Scientist: How does a small protein grip a site where greasy side chains, positive charges and exposed backbone lie side by side? The target is a transcriptional regulatory protein from Pseudomonadota, possibly a single domain of it, and the binder is a helical minibinder of 65 residues.

Target: MDIDTQLLSAAERLFDHDGFNATGMGRVVNETRLSSRTVYKHVGSKNALMARVLAERRKRFFEHTDFTTTTALFASLQRWADAEGVRGCLFFRVQAETGGSIPEIAAQVAAYQAQLRTRIADLVASEAGVVDEQLTDQILALFEGATTAATYRGTAVIGAAHACALELVRKRAQQ

Starting binder: PMTEAEIDRLIDDLMRATRRAFGLTEEEDVDLFFEGDGDPRGRALKAIFFALFDLEDRLLAEARR

This is the structural model for those sequences.
């Protein structure tokens, strides 16, 4: 396993589970088998490391999320919750921790949010047969709301959001 | 000309000596390096370590010719 893979994996786990602000780089280094010297040479800053973690998380998320239909999308959300646990959206949590004030982190959060909306807009256009910005935002709100609410309601709320999203899309497709 | 093993030991020795001069444990030096930009010791540590990494790169390039 190469240096970047070890470092990003350890950093993602610790930042996701323990929080970005609460996790010192000494802890991240101790989680790897890398020497501190290796890490100094490969990491410019904690902020840059977090930005790289977010970029890789975004890539993995979109590679493994099925945007072909509304049902597939919410089934993917359920699979993410089952596999990764229910801690809410890492992008939103890191944005909240940093107050949006760290440019390279904010850029990765914005990239995720833009890509998610674009993929949902494409899904709506395909499934409803028409470009519909309001329906896109409704599905987006249900998806993000379910992600957040699952942290305290459990994953059953994903089913509720799915049922609502499906009804909205079906109703639009009939018009 | 130095071997790559001798270069590695030299850089490690210099980093340890720097750490001792600042009175730091290894964990403290990592935290100070990445998170101590407001601390004069952190800024100095970063400057010294980057200079050591530049030296290492030059020595390795010479050894590999």
């Amino acid at each position: 396993m190469d240096i970047d893979t070890q470092l990003l994996s350890a950093a993602e786990r610790l930042f996701d589970h323990d929080g970005f602000n609460a996790t010192g780089m000494g802890r991240v280094v101790n989680e790897t088998r890398l020497s501190s010297r290796t890490v100094y040479k490969h990491v410019g800053s904690k902020n840059a490391l977090m930005a790289r973690v977010l970029a890789e998380r975004r890539k993995r998320f979109f590679e493994h999320t099925d945007f072909t239909t509304t049902t597939a999308l919410f089934a993917s959300l359920q699979r993410w919750a089952d596999a990764e646990g229910v801690r809410g959206c890492l992008f939103f949590r890191v944005q909240a921790e940093t107050g949006g004030s760290i440019p390279e982190i904010a850029a990765q959060v914005a990239a995720y949010q833009a890509q998610l909306r674009t993929r949902i807009a494409d899904l709506v256009a395909s499934e409803a047969g028409v470009v519909d910005e309001q329906l896109t935002d409704q599905i987006l709100a249900l998806f993000e709301g379910a992600t957040t609410a699952a942290t305290y309601r459990g994953t059953a709320v994903i089913g509720a959001a799915h049922a609502c999203a499906l009804e909205l899309v079906r109703k639009r497709a009939q018009q | 000309p130095m071997t790559e093993a001798e270069i590695d030991r030299l850089i490690d020795d210099l980093m340890r000596a720097t750490r001792r001069a600042f009175g730091l444990t290894e964990e403290e030096d990592v935290d100070l390096f990445f998170e101590g930009d407001g601390d004069p010791r952190g800024r100095a540590l970063k400057a010294i370590f980057f200079a050591l990494f530049d030296l290492e790169d030059r020595l390795l390039a010479e050894a590999r010719r």

Colleague: All the structures and binding outcomes here come from computed predictions, with nothing measured. In the starting model, binder helix 1 meets target R37, helix 2 lies across target M25, G26 and Y40, and helix 3 reaches target R37, Y40 and K41. Each variant is built on, and compared with, the best design so far, which we call the template.

Scientist: Binder F34, in helix 2, rests against target M25, V39, Y40, V43 and S45. What does F34D do?

Colleague: That variant is expected to be a much weaker binder, and it has no reliable bound position. The likely cause is that a short, charged side chain replaces a ring in largely nonpolar surroundings.

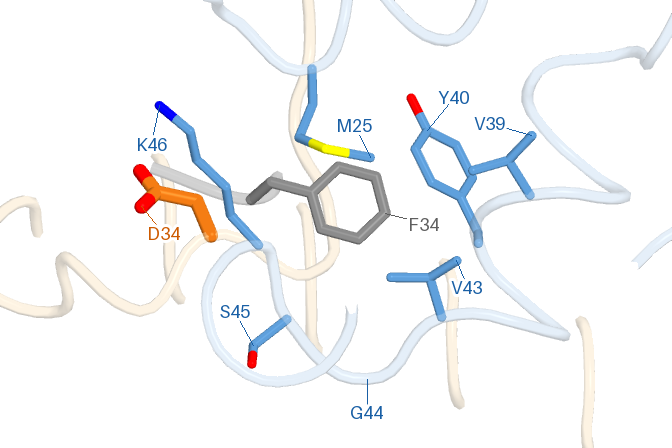
F34D is laid onto the earlier design's pose near target M25, V39, Y40 and V43, with the old side chain gray, the new one orange and target residues blue. Each close-up shows one of several predicted models, with close polar atoms joined by dashes; the discussion ignores those that don't recur across predictions.

Scientist: Binder D12, in helix 1, forms a salt bridge with target R37, while D31, in helix 2, hydrogen-bonds to the backbone of target G26. What about D12Y with D31V?

Colleague: The pair is expected to give a weaker binder, whose placement is uncertain. Each edit removes a carboxylate that has a polar partner, so either could be responsible.

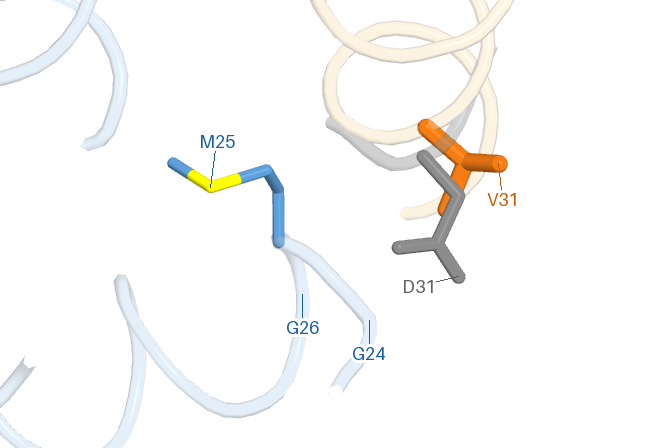
D31V is shown beside target G24, M25 and G26.

Scientist: Suppose E27L comes with F34V. In helix 2, binder E27 only grazes target N30, whereas F34 occupies the patch around target M25 and Y40.

Colleague: A weaker binder is expected, with no dependable pose. Valine is nonpolar but probably too short to fill the ring's space, although its effect cannot be separated from that of E27L.

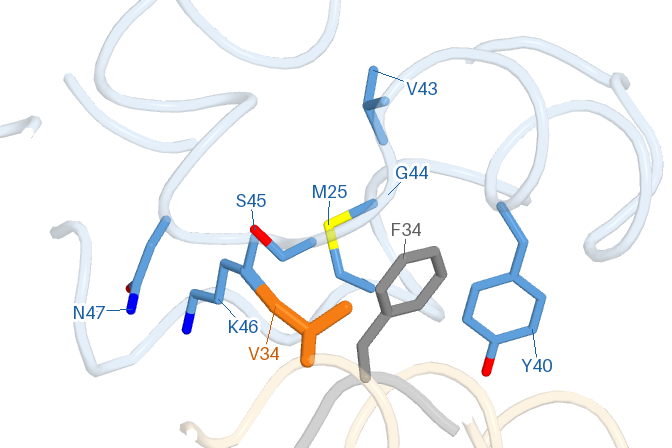
F34V is shown among target M25, Y40, V43 and S45.

Scientist: And R19Q with D31N? Binder R19, in helix 1, brushes target S36, and binder D31 bonds to the backbone of target G26.

Colleague: Predicted binding is about the same. Q19 has no lasting contact, while N31 hydrogen-bonds to the backbone of target M25 and G26. This suggests that position 31 needs a small polar group more than a charge.

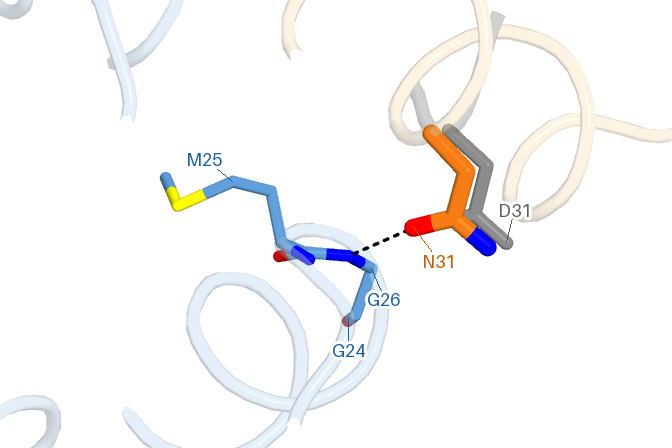
D31N appears next to target G24, M25 and G26.

Scientist: Binder E35, in helix 2, hydrogen-bonds to the backbone of target M25. How does E35V fare?

Colleague: It is expected to bind about as well as the template. V35 loses steady contact, while binder E27 settles against target G26 and hydrogen-bonds to target N30. The lost bond seems either dispensable or compensated.

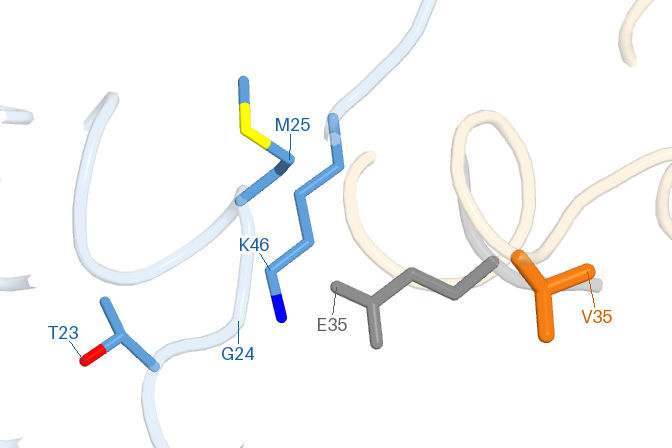
E35V is drawn with target T23, G24, M25 and K46.

Scientist: In helix 1, binder M15 lies against target R37 and Y40. What happens with M15W?

Colleague: Tryptophan is expected to make a weaker binder, and no convincing complex emerges. Perhaps its rigid bulk cannot fit where flexible methionine does.

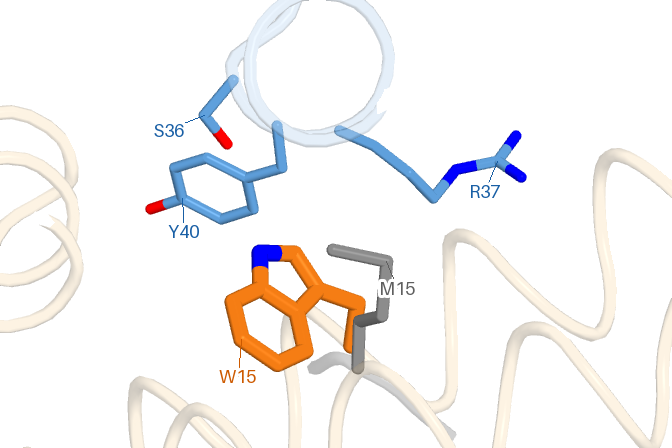
M15W is shown near target S36, R37 and Y40.

Scientist: Binder F33, in helix 2, also touches target Y40. What about F33L?

Colleague: This variant is expected to be a weaker binder. Its placement is too uncertain to show new contacts, but leucine may be a poor substitute for packing between aromatic rings.

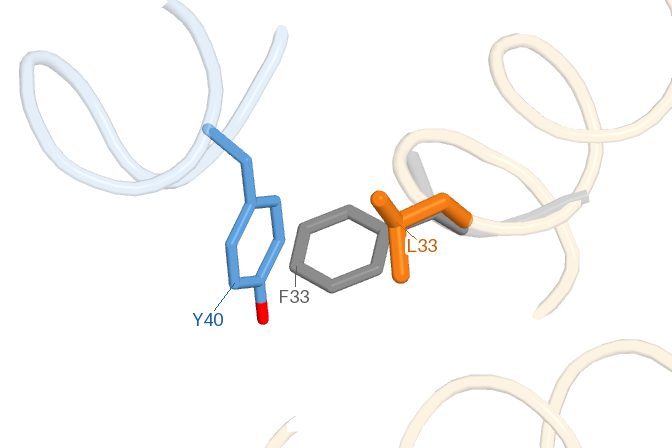
F33L appears beside target Y40.

Scientist: What does D31L do alone, at the binder position that bonds to the backbone of target G26?

Colleague: The expectation is a much weaker binder, without a trustworthy pose. Leucine resembles aspartate and asparagine in size, but its side chain cannot hydrogen-bond, so it probably leaves the target backbone without a partner. The earlier variant containing D31V fits that reading.

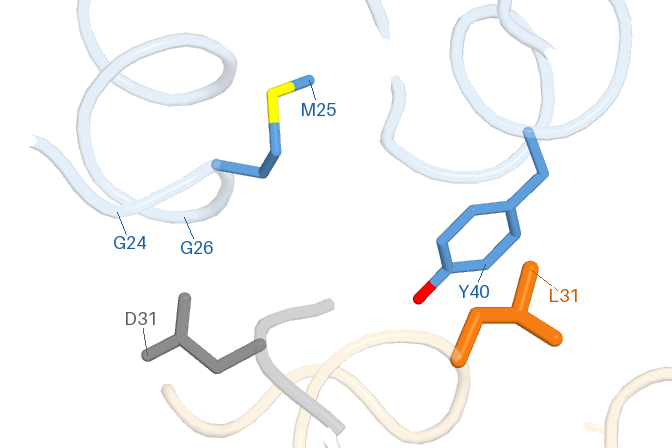
D31L is laid onto the earlier design's pose near target G24, M25, G26 and Y40.

Scientist: In helix 3, binder F53 leans on target Y40 and K41. What if F53Y adds a hydroxyl?

Colleague: That is expected to yield a weaker binder. No reliable pose is available to explain it, though the hydroxyl might crowd its neighbours or lack a partner.

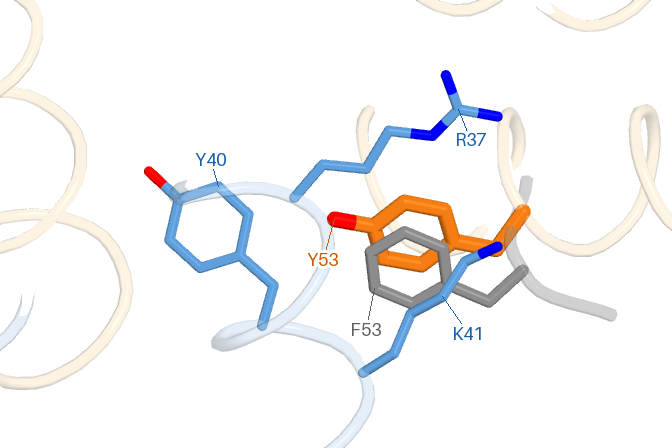
F53Y is shown with target R37, Y40 and K41.

Scientist: Consider M15Y with F34V. Binder M15 contacts target R37 and Y40, and binder F34 covers the patch that includes target M25 and V43.

Colleague: Together they are expected to produce a much weaker binder, with its position unresolved. Crowding at 15 and a gap at 34 would fit the earlier variants, but neither edit is isolated.

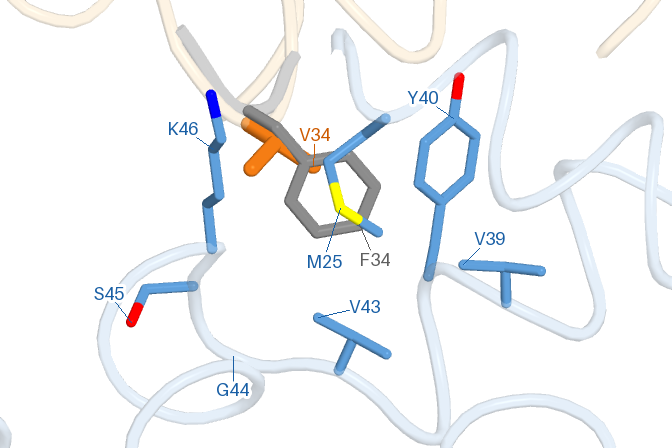
F34V is drawn among target M25, V39, Y40, V43 and S45.

Scientist: What about E26L with E35Q, both in helix 2? Binder E26 has no persistent contact, and E35 bonds to the backbone of target M25.

Colleague: Expected binding is essentially unchanged, so the starting design remains the template. L26 skims target N30 and S36, and Q35 makes no steady contact. As with E35V, binder E27 picks up target G26 and N30, which may offset the loss.

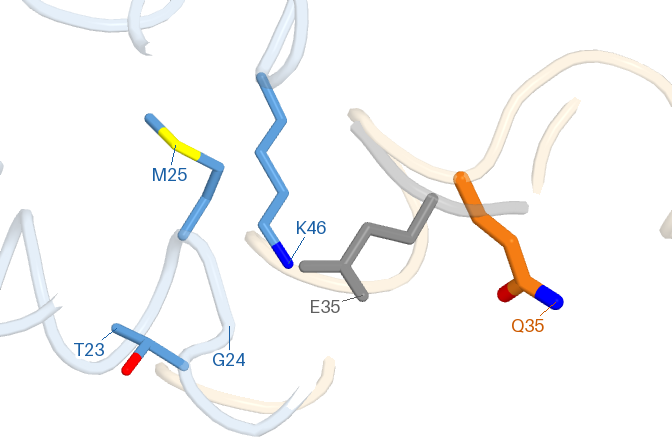
E35Q appears near target T23, G24, M25 and K46.

Scientist: Binder F34 sits against target M25, V39, Y40, V43 and S45. What does F34Y do?

Colleague: This variant is expected to be a much stronger binder, and it becomes the template. Y34 keeps the ring's packing and adds hydrogen bonds to the backbone of target V39 and V43. Elsewhere, binder E27 engages target G26 and N30, and binder D29 gains a backbone hydrogen bond to target Y40. The ring probably holds the hydroxyl just where the target backbone can use it.

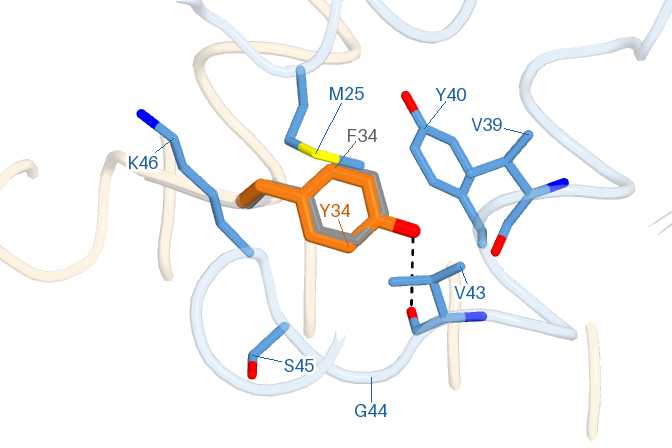
F34Y is shown among target M25, V39, Y40, V43 and S45.

Scientist: In this template, binder E35 rests on target K46 and forms a salt bridge with it, while M15 still meets target R37 and Y40. How does M15Y with E35N compare?

Colleague: It is expected to be a much weaker binder. Y15 still touches target R37 and Y40, N35 loses its hold, and binder V30 gains contact with target V29 and S36. Those contacts do not readily explain so large a drop. An ill-fitting ring at 15 would agree with M15W, but the lost salt bridge may also matter.

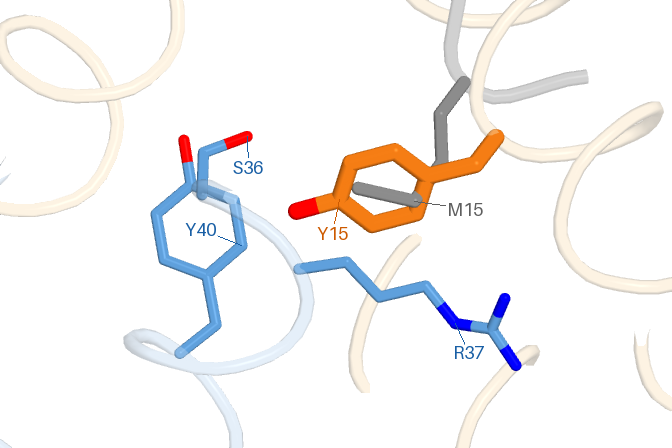
M15Y is drawn beside target S36, R37 and Y40.

Scientist: Binder D29, in helix 2, hydrogen-bonds to target Y40, and F53 now lies against target R37, Y40 and K41. What comes of D29E with F53D?

Colleague: A stronger binder is expected, and both edits join Y34 in the template. E29 hydrogen-bonds to target S36 and Y40 and presses against the Y40 ring, while D53 only grazes target K41. Binder V30 gains contact with target V29 and S36, and binder F49 with target K41. Binder E27 loses its bond to target N30, and the V30 backbone loses its bond to target Y40. Longer reach at 29 might help, as might an acid near the target's positive charges, but neither edit can take the credit alone.

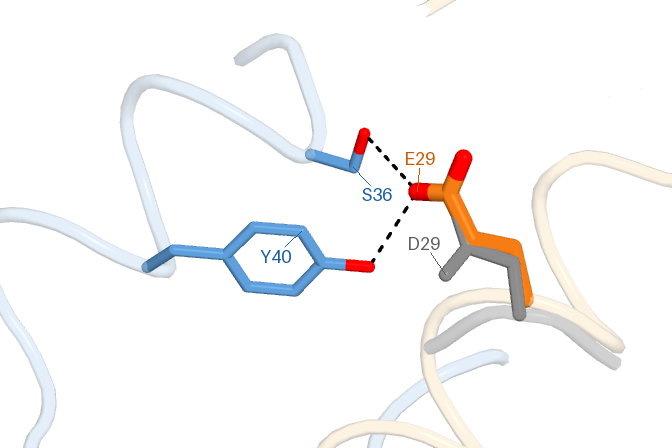
D29E is shown with target S36 and Y40.

Scientist: And E35W with F49D? Here binder E35 bonds to the backbone of target M25 and pairs with target K46. Binder F49, in helix 3, covers target Y40 and K41.

Colleague: That combination is expected to be a much weaker binder. W35 finds no steady contact. Binder D49 and D53 form salt bridges with target R37, while binder D8 and D12 lose theirs and M15 leaves target Y40. The helix 3 acids may draw the arginine away from helix 1 just as packing is lost, though E35W could contribute too.

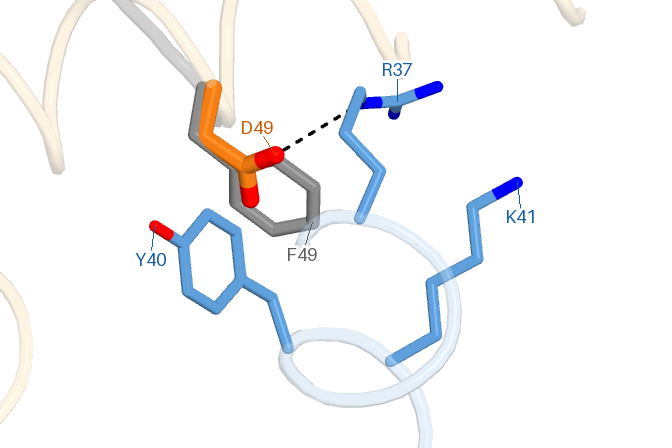
F49D appears near target R37, Y40 and K41.

Scientist: Binder P1 sits in a loop at the start of the chain, without a regular target contact. What about P1S?

Colleague: No real change in binding is expected. S1 also stays free of the target, which probably explains the result, although binder E27 regains its bond to target N30.

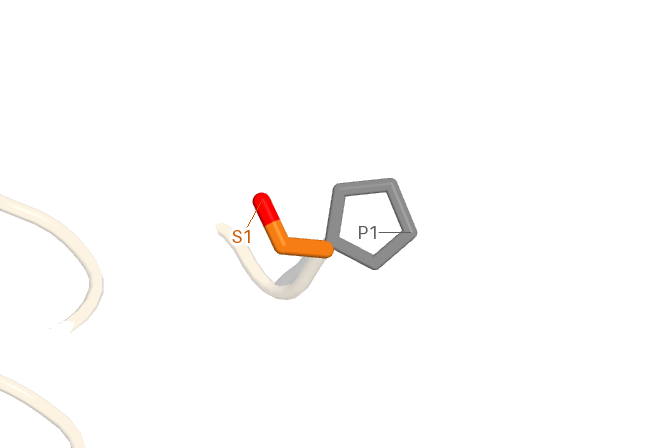
P1S is shown with no target residue close enough to be drawn.

Scientist: Binder E29 hydrogen-bonds to target S36 and Y40 and lies against that tyrosine. What does E29A do?

Colleague: The variant is expected to be about as strong a binder as the template, which keeps E29. A29 scarcely reaches target Y40, binder R19 and V30 lose contact with target S36, and binder E27 bonds to target N30. The glutamate's contacts therefore look dispensable. The earlier gain may owe more to F53D, or to removing aspartate from 29.

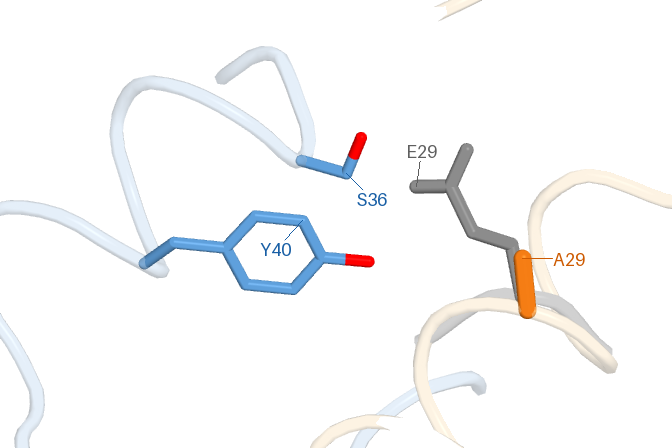
E29A is drawn beside target S36 and Y40.

Scientist: Which design comes out best overall?

Colleague: The one carrying D29E, F34Y and F53D. It is expected to be a much stronger binder than the start, and its interface is modelled with confidence.

Final binder: PMTEAEIDRLIDDLMRATRRAFGLTEEEEVDLFYEGDGDPRGRALKAIFFALDDLEDRLLAEARR

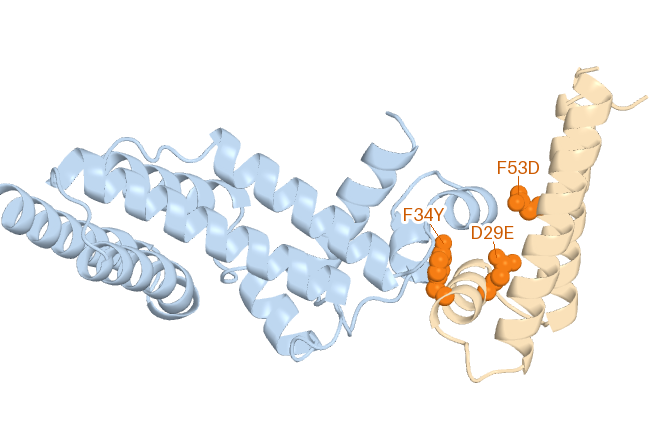
The whole final complex is shown with the target pale blue, the binder pale orange and the side chains changed by D29E, F34Y and F53D as orange spheres.

Scientist: So what does this target want from a binder?

Colleague: The predictions most clearly favor tyrosine at binder position 34, where it packs among target M25, V39, Y40 and V43 and bonds to the backbone. At 31 they favor a small hydrogen-bonding residue, aspartate or asparagine, facing the backbone of target M25 and G26. Around target Y40 they favor methionine at 15, phenylalanine at 33 and probably phenylalanine at 49. Binder D8, D12 and E56 pair with target R37, and E56 also with target K41, although no variant isolates these acids.

Positions 1 and 29 look tolerant, as does 35 in the starting design. Aspartate at 53 is favored in combination with D29E. The predictions argue against aspartate and probably valine at 34, nonpolar side chains at 31, bulky rings at 15, leucine at 33, tyrosine at 53 and, less certainly, an acid at 49.